# Substitutions in an antibody Fv directed at an isochorismatase-like protein

The site on this isochorismatase-like domain-containing protein from Pseudomonadota posed a problem of mixed chemistry. Across a helix and neighbouring loops, hydrophobic side chains lay among acidic and basic ones, so a binder had to cover nonpolar surface without leaving buried polar groups unpaired. All structures and effects on binding described here were computed predictions, plausible but not measured.

Target sequence: MENTSAPGNSDLVLLALHYQNENCHIDGKIKVGIKQDADWRYDTLDTAKRLFSGMRAANVSIVHVRLAVRPDHRDVIPNNFIFRQWIELGAWAEGSWGVEFYEGLQPLEHEYVVTHTRNNAFYNSQLDDIMQLLKPKRLAIAGVSTAYVVECTARHASDVGYNTIVVSDACSTATREMHNNALSAMELIASIKTTDELIAEIQPESPA

Starting Fv: VH: QVQLQESGPGLVKPSETLSLTCTVSGFSISRKFWHWVRQAPGKGLEWLGVILDNRWRDYNTPFTSRLTISVDTSKNQFSLKLSSVTAADTAVYYCARGSGVDDSHWGQGTLVTVSS VL: EIVLTQSPDFQSVTPKEKVTITCRASQSVLNFLHWYQQKPDQSPKLLIKHASELQSGIPSRFSGSGSGTDFTLTINSLEAEDAATYYCQQLMSSQVTFGQGTKLEIK

Structure prediction before any mutation:
């Protein structure tokens, strides 16, 4: 193994957002995207597995962000439709199967896990502390849903100074139209890349 | 089985406060959204407001100055107070749990007449 | 405020006919629209949730369709007991609203 990594391997962190049973599994309580096009969600999750493998093979750190709330939902401020829906569904309760990571997308023992209760992975979570430890210059962001946790987190990351990459084929949301609109809206503040494009950038240099 | 039952005076004098209670049985009142809806004679349904656990409320805008909704967890009840009533407040009043993943549940309704 | 406008306000119908009622929202409510049936002197009864999901115990002659701003309740082969007033309701906003109602009567 060569000690001189490609530029950015040690400077890159992947944020893996909400790859959990509640929003990814057919039996989860959050059916956004699944009701509309379950095959697209399955394709997204398969792509995320390839993304994880590529990042791990290149020694890029993965920080897993999980959503979990109190079982009594008293920590959920019901100020908008999404959070009111969580309360009505009893979704994201800590200790439930719903908050567990989707099969094949679990953290490895050494990988960081951050828990939060809202849509911005940085808001009121340990993520800033983890970023101070890892000190990345670039953040690759992937997860479910494109238009919510991915977009909120990407906009925050870009605004505070990270070079932000959204891994488009490892994200999905309610519809393709909503997904494409979210990506389009972020084009000026983030690089939009496929999983294969990102993996190609971080592999060791080929001999010239 | 979840049952909702409205109770309170059927006659209220103008300028006084209309006060109703909804008793919930067969289910805990906690962590659910509870609604009051009314229907004037011959008219459509009019949503009044919603409450969650005494910590969050939303009222239909015209009623914000007159309406109070509250929960009494120890009695498994929630209540409606509508101040300064007029004849226009004569209606059948329903308590309800809104539909979502749970089945929609409505009380039988209680007629409140505002008259001198 | 999300205004729901139903059409028609009233319809006189013959048993066995197909009946269509529409509901138009002033802004998108996605699929968070419900249909209720109310018979005289009764509480409203949920028929269809989330635009198209038939509630348990409701006859299959009832169906719902639509998303966004335009929604339809259909009764395929009307029965006499279907004479009632029908309301759409949106739950997208915490400011819940109902349509003005559609009254169906048997000819």
């Amino acid at each position: 193994m060569e000690n001189t990594s490609a530029p950015g391997n040690s400077d890159l962190v992947l944020l893996a957002l909400h790859y959990q049973n509640e929003n990814c599994h057919i039996d989860g309580k959050i059916k956004v995207g699944i009701k509309q096009d379950a095959d697209w969600r399955y394709d997204t999750l398969d792509t995320a597995k390839r993304l994880f493998s590529g990042m791990r093979a290149a020694n890029v750190s993965i920080v897993h962000v999980r959503l979990a709330v109190r079982p009594d939902h008293r920590d959920v401020i019901p100020n908008n439709f999404i959070f009111r829906q969580w309360i009505e569904l009893g979704a994201w309760a800590e200790g439930s199967w719903g908050v567990e990571f989707y099969e094949g997308l679990q953290p490895l023992e050494h990988e960081y896990v951050v828990t939060h209760t809202r849509n911005n992975a940085f808001y009121n979570s340990q993520l800033d502390d983890i970023m101070q430890l890892l000190k990345p210059k670039r953040l690759a962001i992937a997860g479910v849903s494109t238009a919510y946790v991915v977009e909120c987190t990407a906009r925050h990351a870009s605004d505070v100074g990270y070079n932000t990459i959204v891994v488009s084929d490892a994200c999905s949301t309610a519809t393709r139209e909503m997904h494409n609109n979210a990506l389009s809206a972020m084009e000026l503040i983030a690089s939009i890349k496929t999983t294969d494009e990102l993996i190609a950038e971080i592999q060791p240099e080929s001999p010239a | 089985q979840v049952q909702l039952q409205e109770s309170g005076p059927g006659l209220v004098k103008p300028s006084e406060t209309l006060s109703l209670t909804c008793t919930v049985s067969g289910f805990s009142i906690s962590r659910k959204f509870w609604h009051w809806v009314r229907q004037a004679p011959g008219k459509g349904l009019e949503w009044l407001g919603v409450i969650l656990d005494n910590r969050w409320r939303d009222y239909n805008t015209p009623f914000t100055s007159r309406l109070t909704i509250s929960v009494d967890t120890s009695k498994n009840q929630f209540s409606l107070k509508l101040s300064s009533v007029t004849a226009a407040d004569t209606a059948v009043y329903y308590c309800a749990r809104g539909s979502g993943v749970d089945d929609s549940h409505w009380g039988q309704g209680t007629l409140v007449t505002v008259s001198s | 405020e999300i205004v729901l406008t139903q059409s028609p306000d009233f319809q006189s119908v013959t048993p066995k006919e197909k009946v269509t009622i529409t509901c138009r929202a002033s802004q998108s409510v996605l699929n968070f629209l419900h249909w209720y049936q109310q018979k005289p002197d009764q509480s409203p009864k949920l028929l269809i949730k989330h635009a198209s999901e038939l509630q348990s115990g409701i006859p299959s002659r009832f169906s719902g369709s639509g998303s966004g701003t335009d929604f339809t309740l259909t009764i395929n082969s009307l029965e006499a007991e279907d004479a009632a007033t029908y309301y759409c309701q949106q739950l997208m906003s915490s400011q819940v609203t109902f349509g003005q109602g559609t009254k169906l009567e048997i000819k």

Each mutant was compared with the working design, the best variant up to that point. Binder residues are marked VH or VL and numbered sequentially along each chain, not by an antibody convention.

## 1. VH G100S

Once VH G100S was introduced in CDR-H3, the Fv was predicted to bind more tightly. The glycine had only grazed target E88, whereas the serine hydrogen-bonded to it through backbone and side chain. A carboxylate readily accepts such bonds, which probably explained the gain. This mutant became the working design.

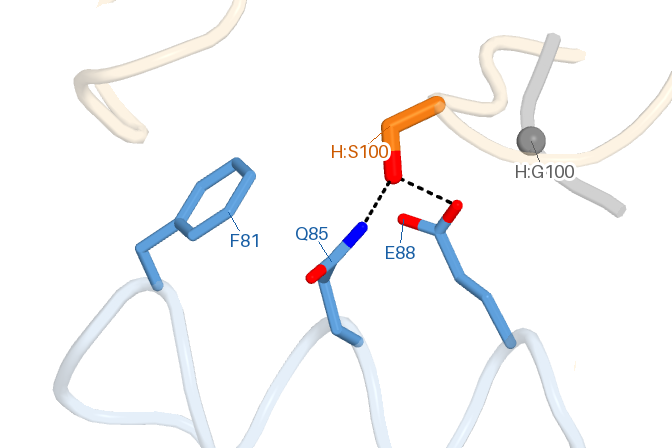
VH G100S is shown with the old residue in gray, the new one in orange, and target F81, Q85 and E88 in blue. Throughout, dashed lines are the polar contacts of just the one model drawn; a bond that most other predictions lack is treated as absent in the text.

## 2. VH S99R

Incorporating VH S99R in CDR-H3 greatly reduced predicted affinity. The serine had hydrogen-bonded to target E88, but with arginine no reliable binding arrangement emerged, so new contacts could not be assigned. Although arginine can pair with glutamate, it may have been too large for this position. Serine was retained.

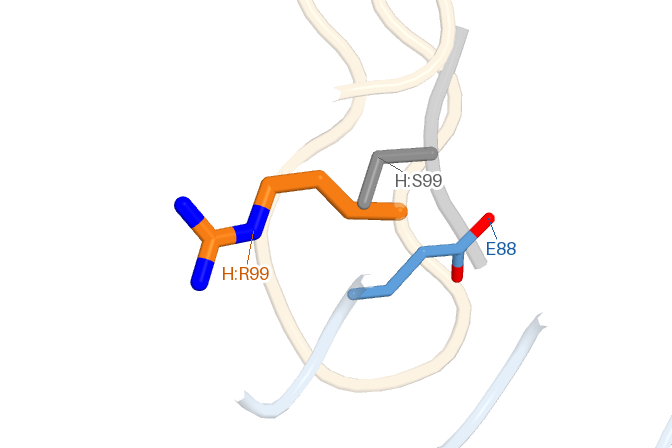
VH S99R is shown beside target E88.

## 3. VH G98L

After VH G98L in CDR-H3, the Fv was expected to bind more tightly. The glycine had made no consistent target contact, and the leucine only brushed target E88. Elsewhere, VH R31 gained a hydrogen bond to the backbone of target I87 and stopped resting against target D72, while VH S100 lost its hydrogen bonds to target E88.

Direct contact did not explain the improvement. Replacing a flexible glycine may instead have steadied the loop in a more favorable shape. The working design now carried VH G98L and VH G100S.

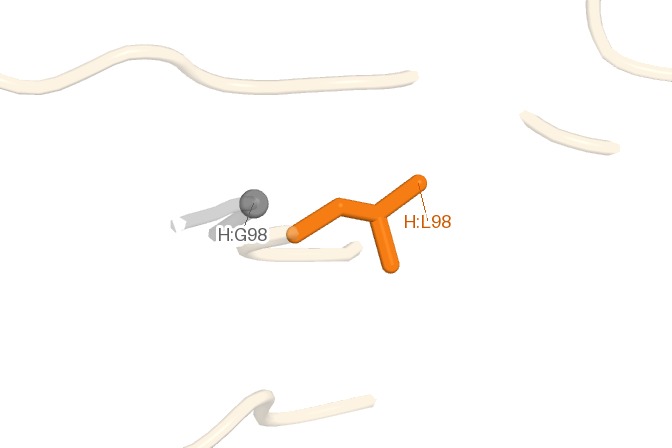
VH G98L is shown with no target residue near enough to be drawn.

## 4. VH D102A

The substitution VH D102A was made in CDR-H3, and the predicted outcome was essentially no change in binding. Neither residue held a consistent contact with the target, suggesting that the negative charge mattered little. The working design kept aspartate.

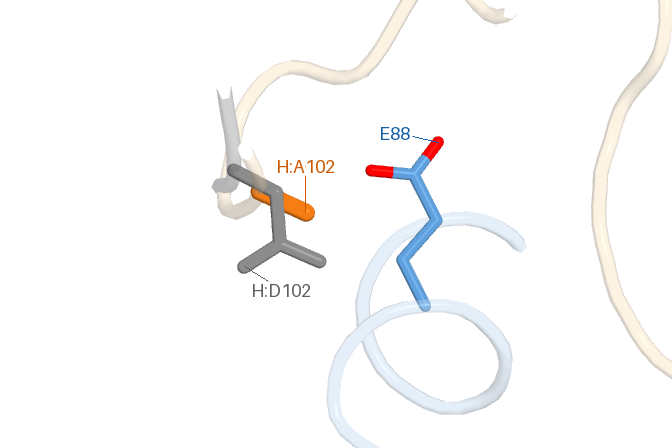
VH D102A is shown with target E88.

## 5. VH R31N

The computed effect of VH R31N in CDR-H1 was binding of about the same strength. The arginine had lain against target H73 and hydrogen-bonded to the backbone of target I87; the shorter asparagine bonded to the backbone of target D72 instead. VH S100 traded its contact with target F81 for a hydrogen bond to target Q85, and VH R55 lost its bond to the backbone of target V76. Gains and losses apparently balanced, and the substitution was not carried forward.

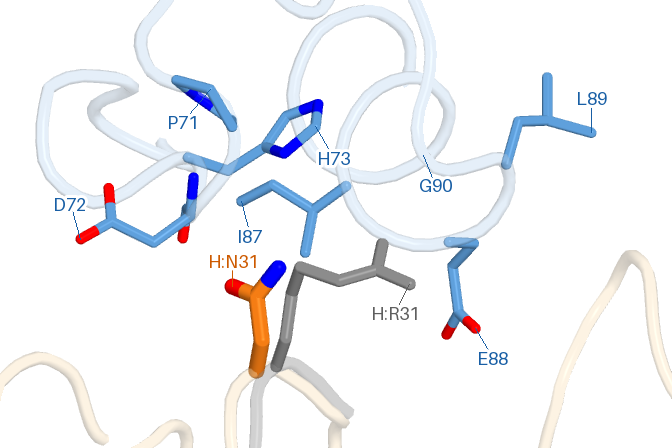
VH R31N is shown among target residues including D72, H73 and I87.

## 6. VL F32Y

Once VL F32Y was introduced in CDR-L1, the Fv was predicted to bind much as before. Either aromatic ring sat against target F81, and the added hydroxyl found no new partner on the target. Phenylalanine was kept.

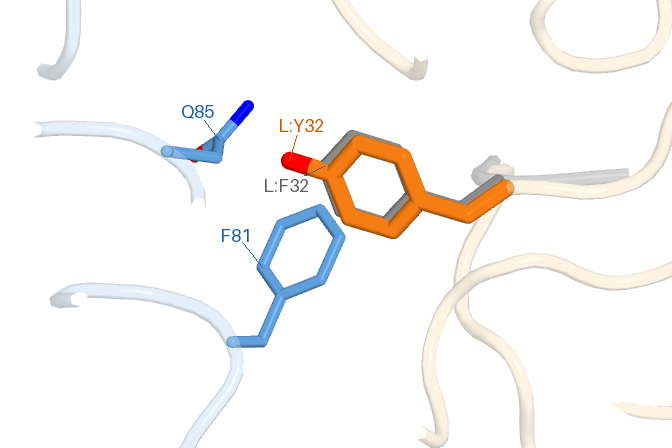
VL F32Y is shown beside target F81 and Q85.

## 7. VL S94D

Incorporating VL S94D in CDR-L3 reduced predicted affinity. The serine had fitted against target R84, whereas the aspartate made only glancing contact and formed no salt bridge despite its opposite charge. VH R31 also lost its hydrogen bond to the backbone of target I87. The carboxylate may have been partly shielded from water without gaining a compensating partner. Serine stayed in the working design.

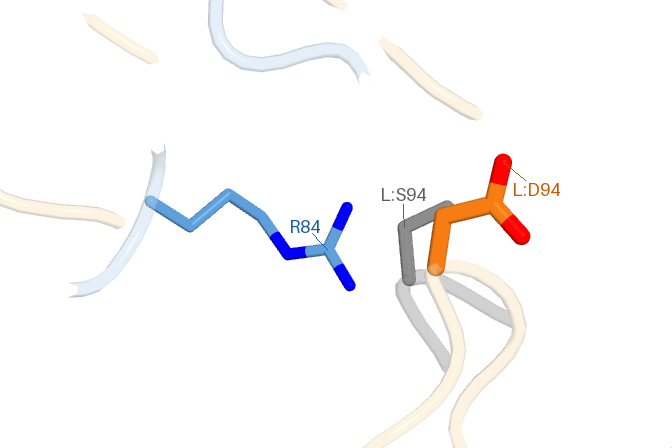
VL S94D is shown next to target R84.

## 8. VH S100M

After VH S100M in CDR-H3, the Fv was expected to bind about as well as before. In the working design the serine rested on target F81, and the longer methionine extended that contact to target R84, Q85 and E88. VH R31 also regained contact with target D72. The broader coverage may have brought no benefit because much of it placed a nonpolar chain against polar residues. Serine was retained.

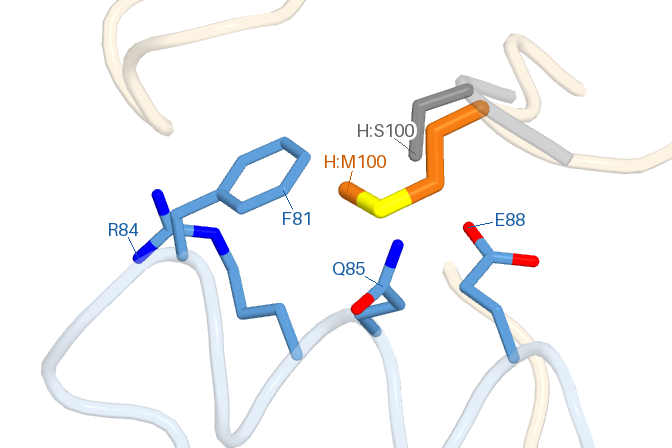
VH S100M is shown with target F81, R84, Q85 and E88.

## 9. VH R55F

The substitution VH R55F was made in CDR-H2, and the predicted outcome was a decline in binding. The arginine had hydrogen-bonded to the backbone of target H73 and V76 while lying against the like-charged target R74. Phenylalanine kept the contact with target R74 but could not donate those bonds. VH R31 also gained contact with target D72 and lost its bond to the backbone of target I87. The lost hydrogen bonds probably outweighed any relief from charge repulsion, and arginine was kept.

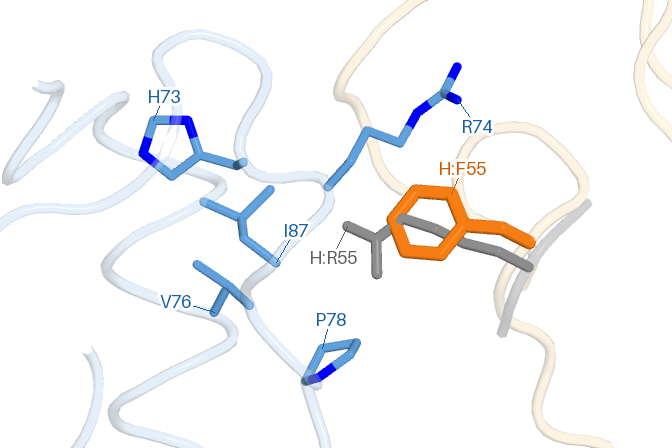
VH R55F is shown with target H73, R74, V76, P78 and I87.

## 10. VL S94Y

The computed effect of VL S94Y in CDR-L3 was much weaker binding. Tyrosine lay against target R84, as serine had, so the contacts did not account for the loss. Taken with the aspartate mutant, the result suggested that this position suited a small, neutral side chain. The working design was unchanged.

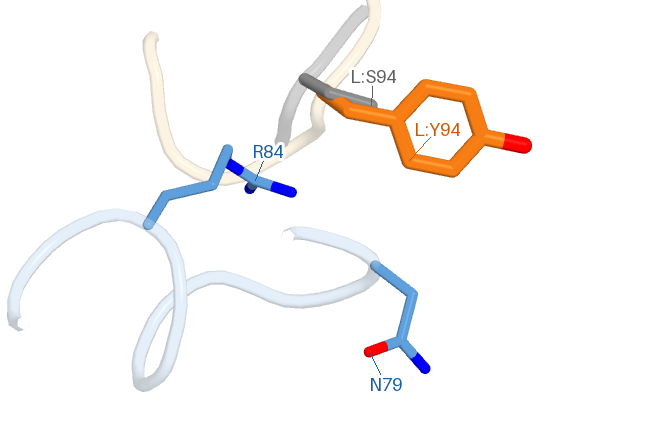
VL S94Y is shown beside target N79 and R84.

## 11. VH F33Y

Once VH F33Y was introduced in CDR-H1, the Fv was predicted to bind more loosely. The phenylalanine had nestled among target P78, R84, I87 and E88. Tyrosine stayed against target R84 and E88 and hydrogen-bonded to the backbone of the former, but lost the hydrophobic target P78 and I87. VH S100 also lost contact with target F81. Accommodating the hydroxyl probably shifted the ring away from its nonpolar partners. Phenylalanine was retained.

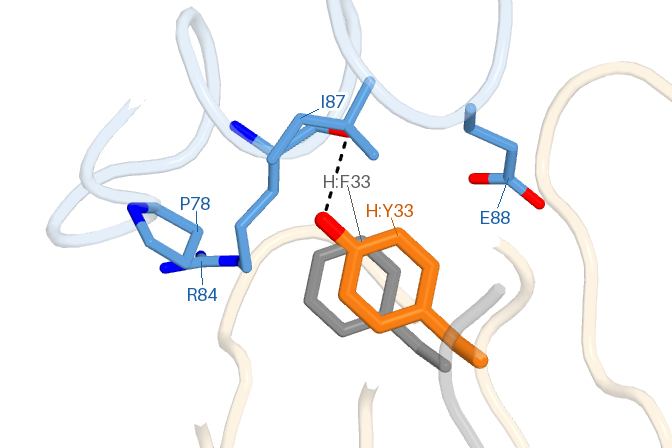
VH F33Y is shown among target P78, R84, I87 and E88.

## 12. VL F32I

Incorporating VL F32I in CDR-L1 did not appreciably alter predicted affinity. Isoleucine met target F81, as phenylalanine and tyrosine had. The position thus appeared to supply hydrophobic contact without needing an aromatic ring. The substitution was not carried forward.

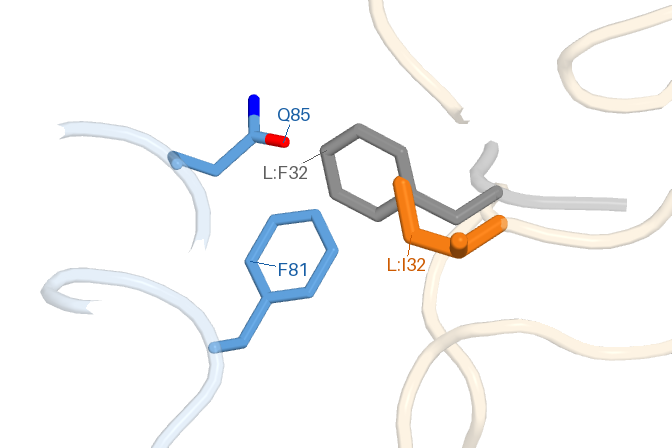
VL F32I is shown with target F81 and Q85.

## 13. VH L98I

After VH L98I in CDR-H3, the Fv was expected to bind much as before. Each isomer only skimmed target E88, while VH S100 exchanged its contact with target F81 for a hydrogen bond to target Q85. This tolerance was consistent with an indirect role in shaping the loop. Leucine was kept.

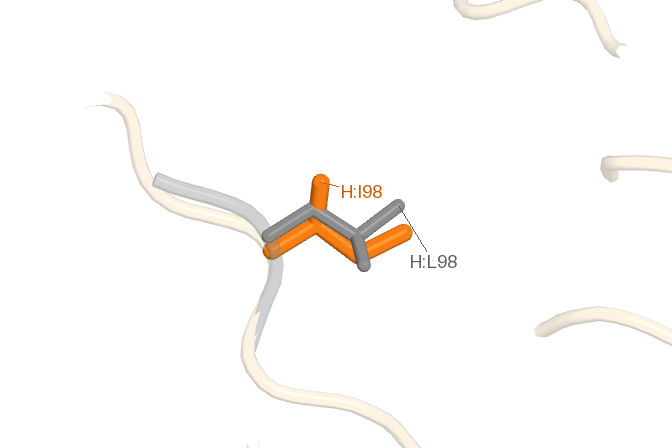
VH L98I is shown with no target residue within drawing range.

## 14. VH R55K

The substitution VH R55K was made in CDR-H2, and the predicted outcome was a decline in binding. Lysine preserved the positive charge and the hydrogen bond to the backbone of target V76, but lost the bond to target H73 and the contact with target R74. With the phenylalanine mutant, this suggested that neither charge nor packing alone sufficed, and that arginine's broad guanidinium group was better able to bridge the loop's carbonyls. Arginine remained.

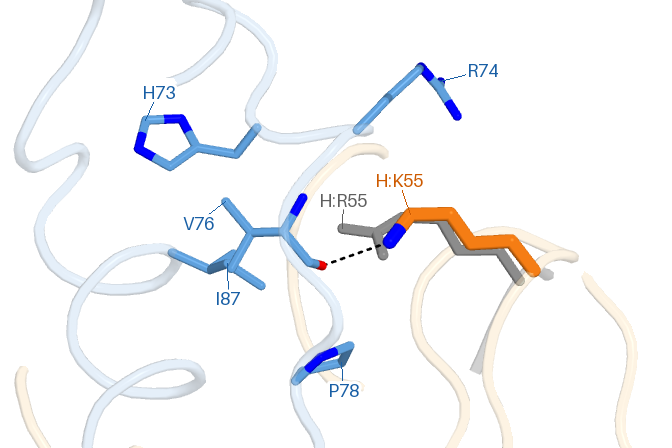
VH R55K is shown among target H73, R74, V76, P78 and I87.

## 15. VH D53R

The computed effect of VH D53R in CDR-H2 was weaker binding. The aspartate had made only marginal contact with target R74. The arginine hydrogen-bonded to the backbone of target D72 and settled against target R74, bringing like charges together. VH V101 gained contact with target Q85, but VH R55 lost its bonds to the backbone of target H73 and V76. Added bulk and positive charge probably displaced VH R55, at a cost the new contacts did not repay. Aspartate was retained.

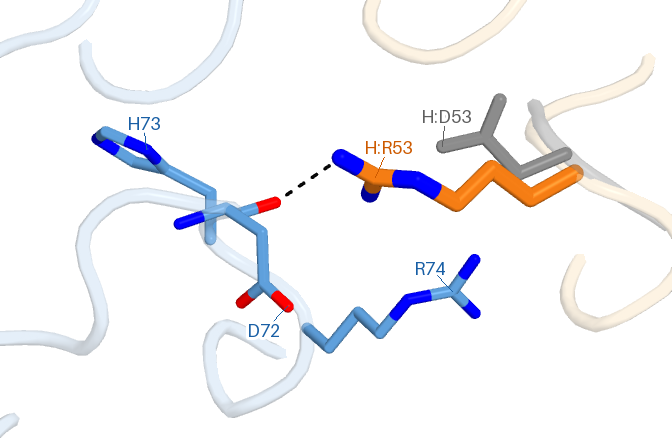
VH D53R is shown beside target D72, H73 and R74.

## The final design

The best variant in the series carried VH G98L and VH G100S. It was predicted to bind far better than the starting Fv, although confidence in its modelled interface was moderate.

Final Fv: VH: QVQLQESGPGLVKPSETLSLTCTVSGFSISRKFWHWVRQAPGKGLEWLGVILDNRWRDYNTPFTSRLTISVDTSKNQFSLKLSSVTAADTAVYYCARLSSVDDSHWGQGTLVTVSS VL: EIVLTQSPDFQSVTPKEKVTITCRASQSVLNFLHWYQQKPDQSPKLLIKHASELQSGIPSRFSGSGSGTDFTLTINSLEAEDAATYYCQQLMSSQVTFGQGTKLEIK

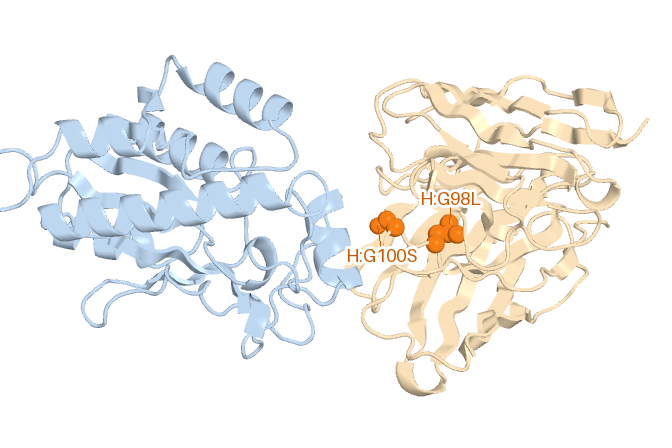
The final complex is shown with the target in pale blue, the Fv in pale orange, and the side chains that differ from the start as orange spheres.

## What the predictions favored

The predictions favored phenylalanine at VH 33, against target P78, R84, I87 and E88, and arginine at VH 55, bonded to the backbone of target H73 and V76. They preferred a small, neutral serine at VH 99, facing target E88, and at VL 94, beside target R84. In CDR-H3, leucine or isoleucine at VH 98 and serine or methionine at VH 100 were favored over glycine, possibly through loop shape. VL 32 covered target F81 with either an aromatic or an aliphatic side chain, while VH 31 tolerated asparagine and VH 102 alanine.

Untested positions completed the modelled interface. VH L52 lay against target I87, VH W56 against target P78, and VH V101 against target E88 and L89. VL E53 formed a salt bridge with target K35, and the backbone of VL M92 hydrogen-bonded to target R84.

The predictions argued most strongly against bulky residues at VH 99 and VL 94. They also disfavored aspartate at VL 94, a ring hydroxyl at VH 33, lysine or phenylalanine at VH 55, and another arginine at VH 53, near target R74. At these positions, preserving the existing fit was predicted to serve binding better than adding a complementary charge or a new hydrogen bond.